Interviewer: The target is a DUF4176 domain-containing protein from Bacillales, possibly just one domain: MRNWFSAGLLMYVLLVGCTQKETSDTATEVGDELLPIGSVVITDIVEAEVMIYGRKQIRDDNEEVTYDYVAVPYPHGMISTDYNVFFYQDNIQEVIFKGYESDEEYEFREFLKEHFD

The starting nanobody, numbered sequentially like the target, is: QVQLVESGGGSVQAGGSLRLSCAASGSLDDFVVVGWFRQAPGKEREGVAALFVLTGMKYYANSVKGRFTVSLDNAKNTVYLQMNSLKPEDTALYYCAAREYNSGTSDPFGGYAYWGQGTQVTVSA

This is the structural model for those sequences.
Amino acid sequence: MRNWFSAGLLMYVLLVGCTQKETSDTATEVGDELLPIGSVVITDIVEAEVMIYGRKQIRDDNEEVTYDYVAVPYPHGMISTDYNVFFYQDNIQEVIFKGYESDEEYEFREFLKEHFD
Amino acid sequence: QVQLVESGGGSVQAGGSLRLSCAASGSLDDFVVVGWFRQAPGKEREGVAALFVLTGMKYYANSVKGRFTVSLDNAKNTVYLQMNSLKPEDTALYYCAAREYNSGTSDPFGGYAYWGQGTQVTVSA
């Protein structure tokens, strides 16, 4: 016999601080926020899935330009610096996986925004 | 040591297609990336497409995105450039080139040390 109050129990779990908060409609939207390291994205500059491992980076051959990201091909990872992919926020077409977010990551993200374009 | 030989150039009307081939005399496994470049008369040579041999990662110039496709046939040590929807502006001498590992740059179109002699592509209106 199914109990109709199972919906109420689900809501109670959400109120008790379970992080299963539903955040619909964010899966494909690329926002203005700097992504955390470990994020996997598709860009319009390279045909590959790439994993972000650095943010606000200068490429050796153009020290006048700060890129929003440096990434490596996924799933290969760091093979050599030849494979580094440098790009801007607006080059991102899709976020496949968003990296780990903590209070410390958010604080560093804000630091990067304040001290780099 | 490794020699690169382009083929497949020719004349075609706008909207047409061509496939260029870049045959290597030896294994491409010693190279990190194989690139296609082009030079039109009176212009600087420019990168068109690059293919990273190990991973299959690819770059394209903005002017050719969606029209050109680079690919690799490992068994034949051959890299291809499929050129579709050709425009008169694509008229140029097309070169294949290869870059060794650790050439001091992360620019996908920089650090190429091995070059073919080129194949002419001419696109008429």
């Amino acid at each position: 016999m199914r109990n109709w109050f199972s919906a109420g129990l689900l809501m109670y779990v959400l109120l008790v601080g379970c992080t299963q908060k539903e955040t619909s409609d964010t899966a494909t939207e690329v926002g203005d926020e700097l992504l955390p390291i470990g994020s996997v994205v598709i860009t319009d500059i390279v045909e590959a899935e790439v994993m972000i491992y650095g943010r606000k980076q200068i490429r050796d051959d153009n020290e006048e330009v700060t890129y929003d990201y440096v990434a490596v091909p996924y799933p290969h990872g760091m093979i050599s610096t030849d494979y580094n992919v440098f790009f801007y926020q607006d080059n991102i077409q899709e976020v496949i996986f968003k990296g780990y977010e903590s209070d410390e990551e958010y604080e560093f993200r804000e630091f990067l925004k304040e001290h780099f374009d | 040591q490794v020699q690169l030989v382009e083929s497949g150039g020719g004349s075609v009307q706008a909207g047409g297609s061509l496939r260029l081939s870049c045959a290597a005399s030896g294994s491409l496994d010693d190279f990190v990336v194989v690139g296609w470049f082009r030079q039109a008369p009176g212009k600087e040579r420019e990168g068109v497409a690059a293919l990273f041999v190990l991973t299959g990662m690819k770059y394209y110039a903005n002017s050719v995105k969606g029209r050109f496709t680079v690919s690799l046939d490992n068994a034949k040590n051959t890299v291809y450039l499929q050129m579709n929807s050709l425009k008169p502006e694509d008229t140029a001498l097309y070169y294949c080139a290869a870059r060794e590992y650790n050439s001091g740059t992360s620019d996908p179109f920089g650090g190429y040390a091995y070059w073919g002699q080129g194949t002419q592509v001419t696109v008429s209106a």

Where does it sit?

Designer: Its CDR2 covers target Tyr83 and a hydrophobic patch including Ile45, Val46 and Pro73. Its CDR3 meets target Asp82 and the loop carrying Arg59, Asp60 and Asp61. All structures and outcomes here are computed predictions, not measurements.

Interviewer: The first step is Tyr101Val + Ser103Asp + Asp107Asn. Binder Tyr101 packs against and hydrogen-bonds to target Tyr83, Ser103 grazes target Asp82, and Asp107 lies near target Asp61. What happens?

Designer: Predicted binding is about unchanged, so the start remains the current lead. Binder Asn107 hydrogen-bonds to target Asp61, while Val101 and Asp103 make no steady contact. Relieved repulsion may offset the lost ring.

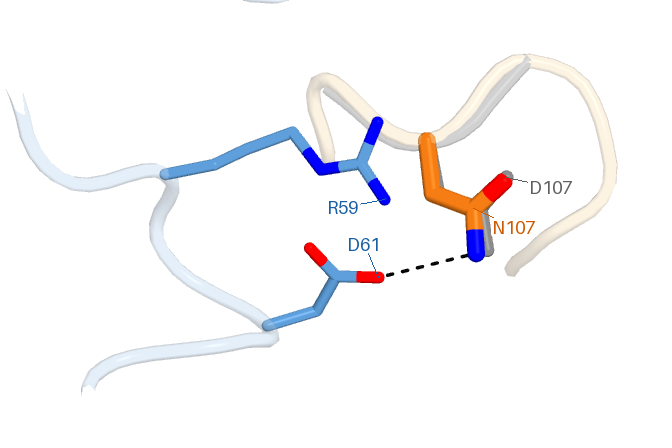
Asp107Asn beside target Arg59 and Asp61, with the old side chain gray, the new orange and target residues blue. Throughout, dashed lines are the polar contacts of just the one model drawn; the discussion ignores those that don't recur across predictions.

Interviewer: Phe52Leu + Asn102Lys + Asp107Gly? These residues respectively pack on target Tyr83, bond through the backbone to Asp82, and neighbor Asp61.

Designer: A much weaker binder is expected, with no reliable pose. Losing the ring against target Tyr83 is one possible cause.

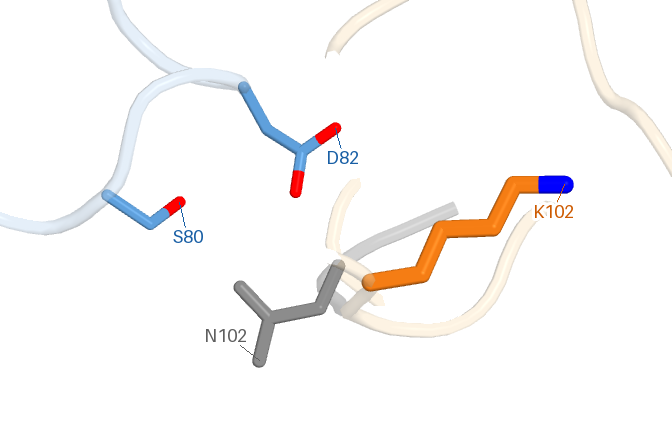
Asn102Lys with target Ser80 and Asp82.

Interviewer: Try Tyr59Met + Tyr101Phe + Ser106Asp. Binder Tyr59 covers target Ile45 and Val46, and Tyr101 meets target Tyr83. Binder Ser106 touches target Arg59 and Phe86 and hydrogen-bonds to Thr81's backbone.

Designer: This is expected to bind far more weakly. Packing persists, but the hydrogen bonds to target Tyr83 and Thr81 disappear. Binder Asp106 also sits near target Asp60, probably adding repulsion.

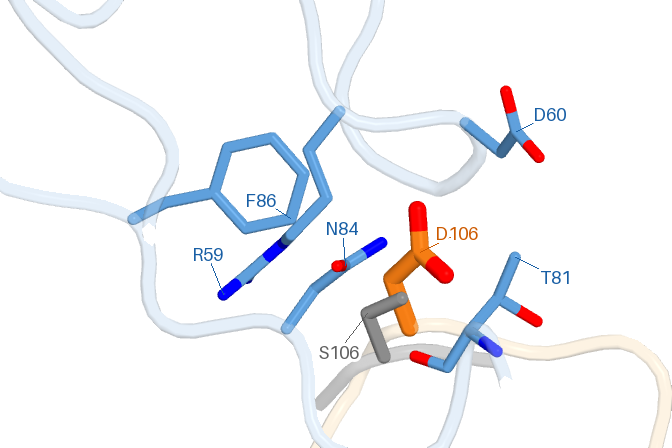
Ser106Asp with target Arg59, Asp60, Thr81, Asn84 and Phe86.

Interviewer: And Thr55Glu + Tyr59Trp + Ser106Ala? Binder Thr55 rests on target His76 and Tyr83; the others have the contacts just described.

Designer: Expect a much weaker binder, without a dependable pose. Added charge, extra bulk or the missing serine hydroxyl could each be responsible.

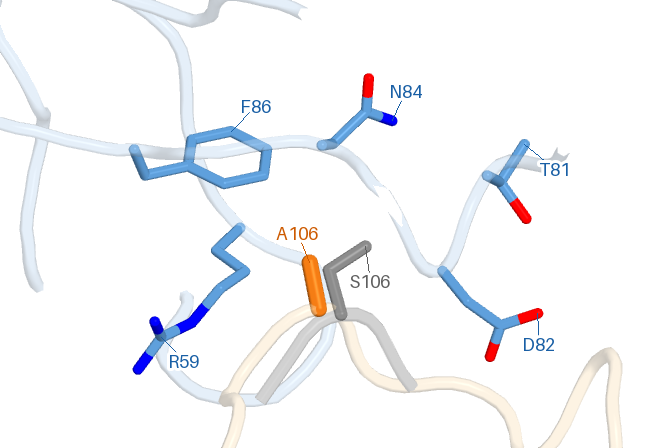
Ser106Ala with target Arg59, Thr81, Asp82, Asn84 and Phe86.

Interviewer: What about Asn102Asp + Asp107Asn + Gly110Leu? The first two meet target Asp82 and Asp61, while the glycine has no steady partner.

Designer: It is expected to be a stronger binder and becomes the current lead. Binder Asn107 hydrogen-bonds to target Asp61 and packs on Arg59. Binder Leu110 leans on target Asp61, and binder Thr105 and Ser106 gain hydrogen bonds to target Asp60. Better engagement of this acidic loop plausibly outweighs placing binder Asp102, which keeps its backbone bond, near target Asp82.

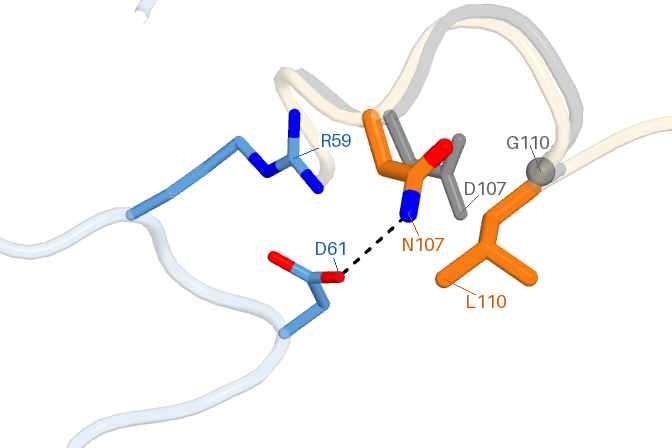
Asp107Asn + Gly110Leu with target Arg59 and Asp61.

Interviewer: From there, Val32Ala + Ser103Thr + Thr105Asn? Binder Val32 packs on target Asp82 and Tyr83, Ser103 brushes target Asp82, and Thr105 bonds to target Asp60.

Designer: The prediction is a weaker binder. Both new CDR3 residues bond to target Asp82, but Thr105's bond is gone, and binder Ala32 and Tyr101 largely lose target Tyr83. The new bonds apparently don't compensate.

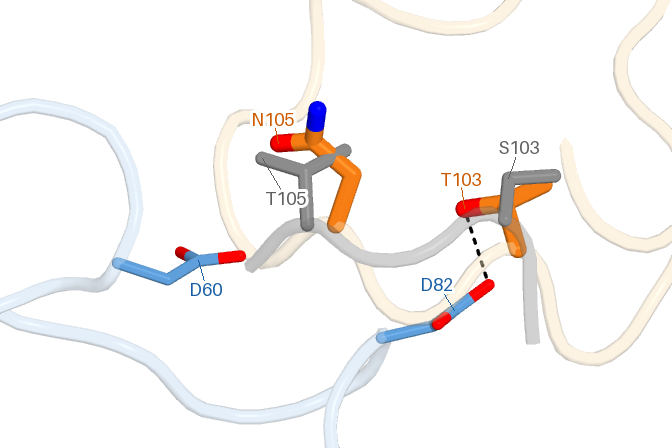
Thr105Asn + Ser103Thr with target Asp60 and Asp82.

Interviewer: Consider Arg99Lys + Asp102Asn + Leu110Gly. The arginine forms a salt bridge with target Asp82, the aspartate's backbone bonds there too, and the leucine touches target Asp61.

Designer: This too is expected to bind more weakly. Binder Lys99 hardly reaches target Asp82, and Gly110 loses its contact. Although binder Ser103 gains bonds, positive charge alone may not replace arginine's reach and geometry.

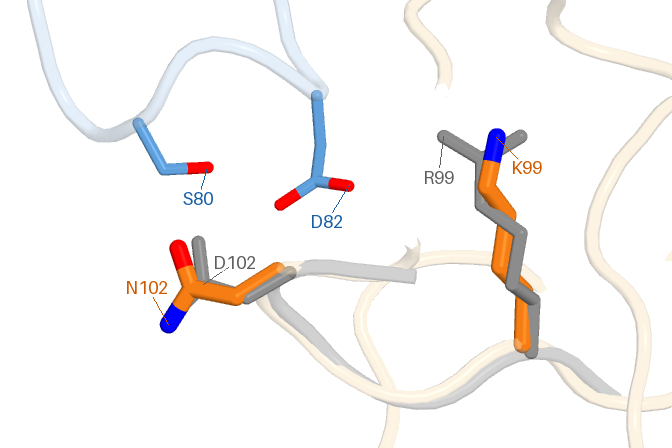
Asp102Asn + Arg99Lys with target Ser80 and Asp82.

Interviewer: Phe52Tyr + Val53Pro + Tyr101Lys? Both old rings contact target Tyr83, and the valine has no steady partner.

Designer: A stronger binder is expected, and these mutations join the current lead. Binder Tyr52 keeps the packing, Pro53 makes no steady contact, and Lys101 only grazes target Asp82. Elsewhere, binder Leu54 gains target Tyr83, binder Lys58 packs on target Glu47, and binder Ser103 gains a backbone bond to target Asp82, while some CDR2 packing is lost. Proline may stiffen CDR2, but no mutation can be credited alone.

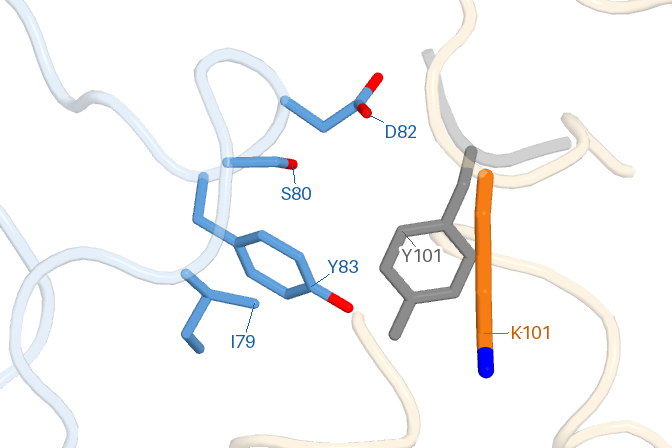
Tyr101Lys with target Ile79, Ser80, Asp82 and Tyr83.

Interviewer: Next, Tyr59Leu + Thr105Val + Asn107Val. The tyrosine covers target Ile45 and Val46; the others hydrogen-bond to target Asp60 and Asp61.

Designer: Predicted binding weakens. The leucine loses target Ile45, and neither valine side chain can hydrogen-bond. The acidic loop seems to prefer polar partners here.

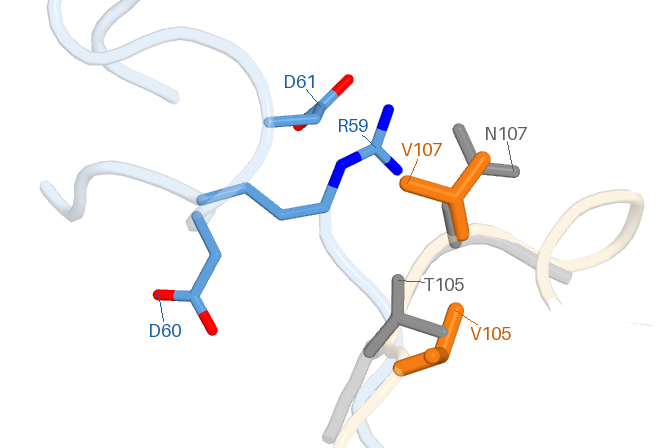
Asn107Val + Thr105Val with target Arg59, Asp60 and Asp61.

Interviewer: How does Tyr52Glu + Leu54Ile + Pro108Ser fare? The tyrosine and leucine pack on target Tyr83, the leucine also on Ile79, and the proline skims target Arg59.

Designer: It is expected to be a far weaker binder, with no trustworthy pose. Replacing a ring with a carboxylate near target Asp82 is a likely contributor.

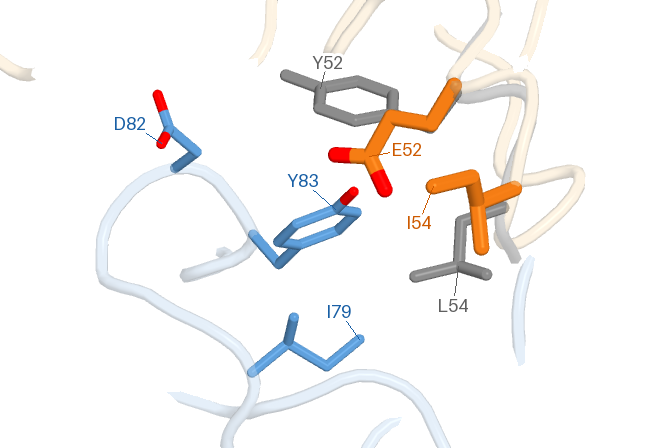
Tyr52Glu + Leu54Ile, overlaid on the earlier pose, with target Ile79, Asp82 and Tyr83.

Interviewer: Val32Ala + Tyr52Trp + Tyr59Leu? The first two touch target Tyr83, the valine also Asp82, and the third covers target Ile45 and Val46.

Designer: Expected strength is about the same, so the current lead stays. Binder Trp52 packs on target Tyr83 and hydrogen-bonds to Asp82's backbone. That may balance Ala32 losing target Tyr83 and Leu59 losing target Ile45.

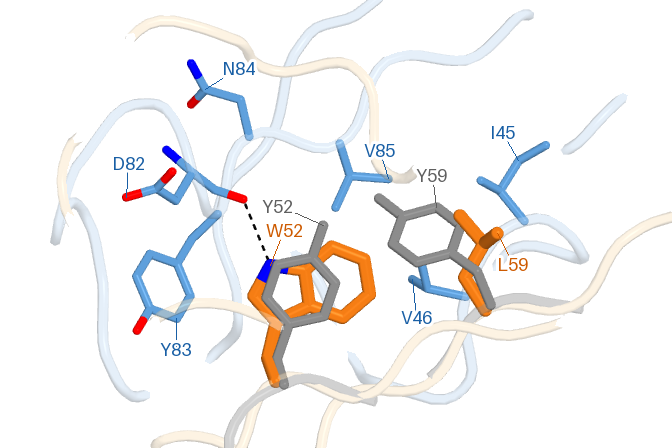
Tyr59Leu + Tyr52Trp with target Ile45, Val46, Asp82, Tyr83, Asn84 and Val85.

Interviewer: Take Val32His + Tyr52Asn + Arg99Gln, at the residues surrounding target Asp82 and Tyr83.

Designer: A far weaker binder is predicted, and its placement is uncertain. Giving up both the aromatic ring and the salt bridge probably undermines this patch.

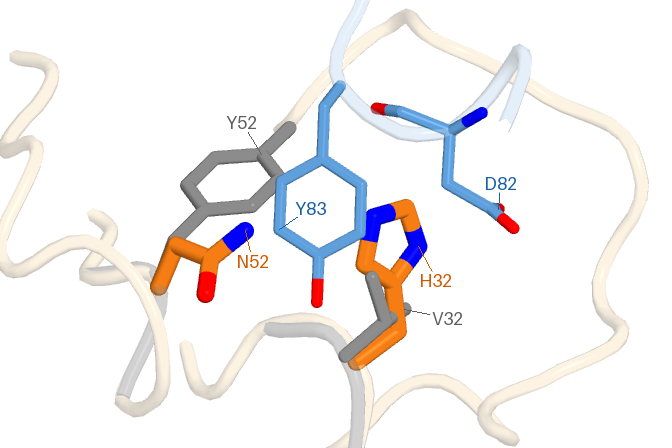
Val32His + Tyr52Asn, overlaid on the earlier pose, with target Asp82 and Tyr83.

Interviewer: Leu54Ile + Tyr59Leu + Glu100Tyr? These respectively touch target Ile79 and Tyr83, cover Ile45 and Val46, and graze Asp82.

Designer: That is expected to be a weaker binder. Binder Ile54 only brushes target His76 and Tyr83, Leu59 keeps just target Val46, and Tyr100 adds little. Binder Thr55 and Met57 also lose target Pro73, suggesting looser CDR2 packing.

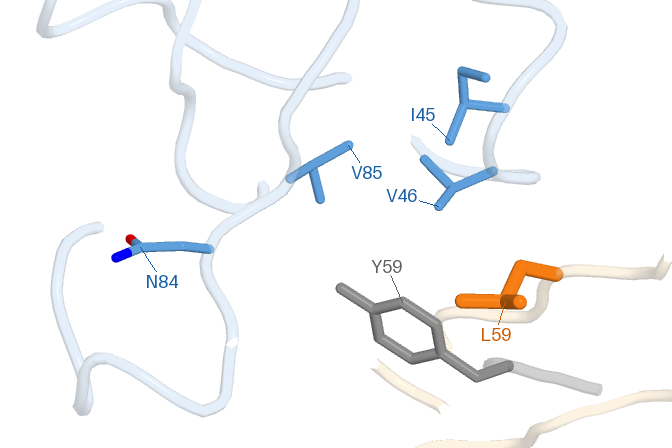
Tyr59Leu with target Ile45, Val46, Asn84 and Val85.

Interviewer: And Tyr52Pro + Thr55Asn + Ser103Arg? The tyrosine meets target Tyr83, the threonine Pro73, His76 and Tyr83, and the serine hydrogen-bonds to Asp82.

Designer: Much weaker binding is expected, and no convincing pose emerges. Proline removes the ring and may distort CDR2, though the other mutations could matter too.

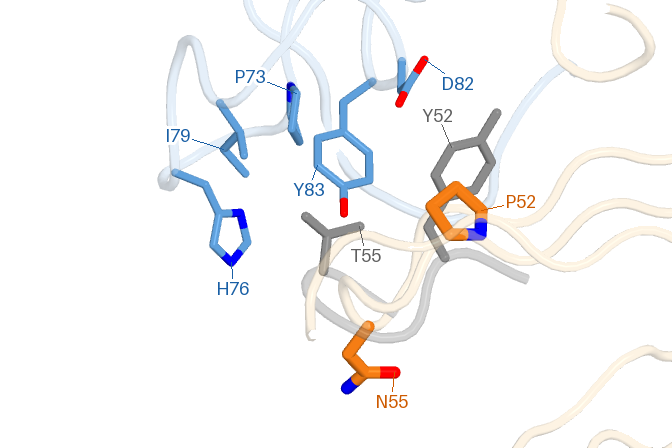
Thr55Asn + Tyr52Pro with target Pro73, His76, Ile79, Asp82 and Tyr83.

Interviewer: What of Thr55Asp + Asp102Gln + Ser106Ala? The threonine sits as before, the aspartate's backbone bonds to target Asp82, and the serine bonds to target Asp60 and Thr81.

Designer: The model points to a far weaker binder, again without a reliable pose. As in the fourth step, an acid at binder position 55 accompanies Ser106Ala, so their effects can't be separated.

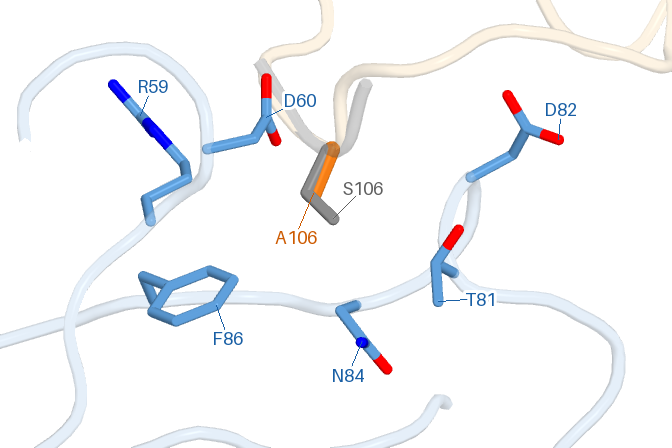
Ser106Ala, overlaid on the earlier pose, with target Arg59, Asp60, Thr81, Asp82, Asn84 and Phe86.

Interviewer: Tyr59Asn + Ser103Thr + Pro108Ala? These respectively cover target Ile45 and Val46, bond to Asp82, and skim Arg59.

Designer: It is expected to be a much weaker binder. Binder Asn59 loses target Ile45, Thr103 only grazes target Asp82, and Ala108 has no steady contact. Binder Asp102 and Ser106 shed bonds while Gly104 gains some, suggesting that CDR3 shifts unfavorably.

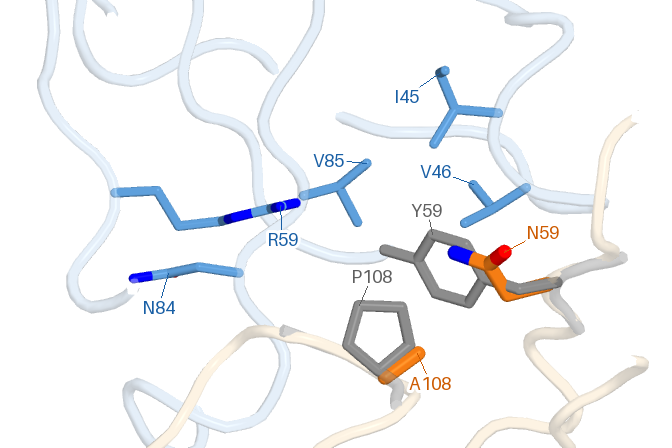
Tyr59Asn + Pro108Ala with target Ile45, Val46, Arg59, Asn84 and Val85.

Interviewer: Which design comes out best?

Designer: The current lead, carrying Phe52Tyr + Val53Pro + Tyr101Lys + Asn102Asp + Asp107Asn + Gly110Leu. It has a confidently modelled interface and is expected to be a far stronger binder than the start: QVQLVESGGGSVQAGGSLRLSCAASGSLDDFVVVGWFRQAPGKEREGVAALYPLTGMKYYANSVKGRFTVSLDNAKNTVYLQMNSLKPEDTALYYCAAREKDSGTSNPFLGYAYWGQGTQVTVSA

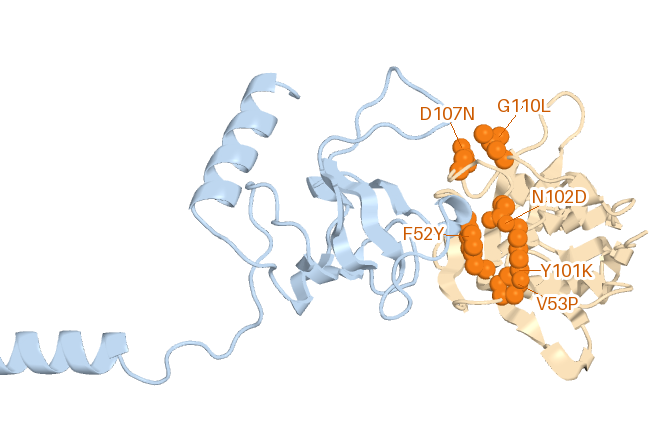
The final complex, with the target pale blue, the binder pale orange and side chains differing from the start as orange spheres.

Interviewer: So what does this target want?

Designer: The predictions favor an aromatic at binder position 52, with Leu54, Thr55 and Met57 also packing around target Tyr83, and binder Tyr59 covering target Ile45 and Val46. Target Asp82 suits binder Arg99 and hydrogen bonds from positions 102 and 103. Around target Asp60, Asp61 and Thr81, they favor neutral hydrogen-bonding side chains, binder Thr105, Ser106 and Asn107, with Leu110 alongside. They disfavor losing the ring at binder position 52, acids at 55 or 106, and removing Ser106's hydroxyl or Arg99's salt bridge. Because mutations always come in groups, each preference remains an inference.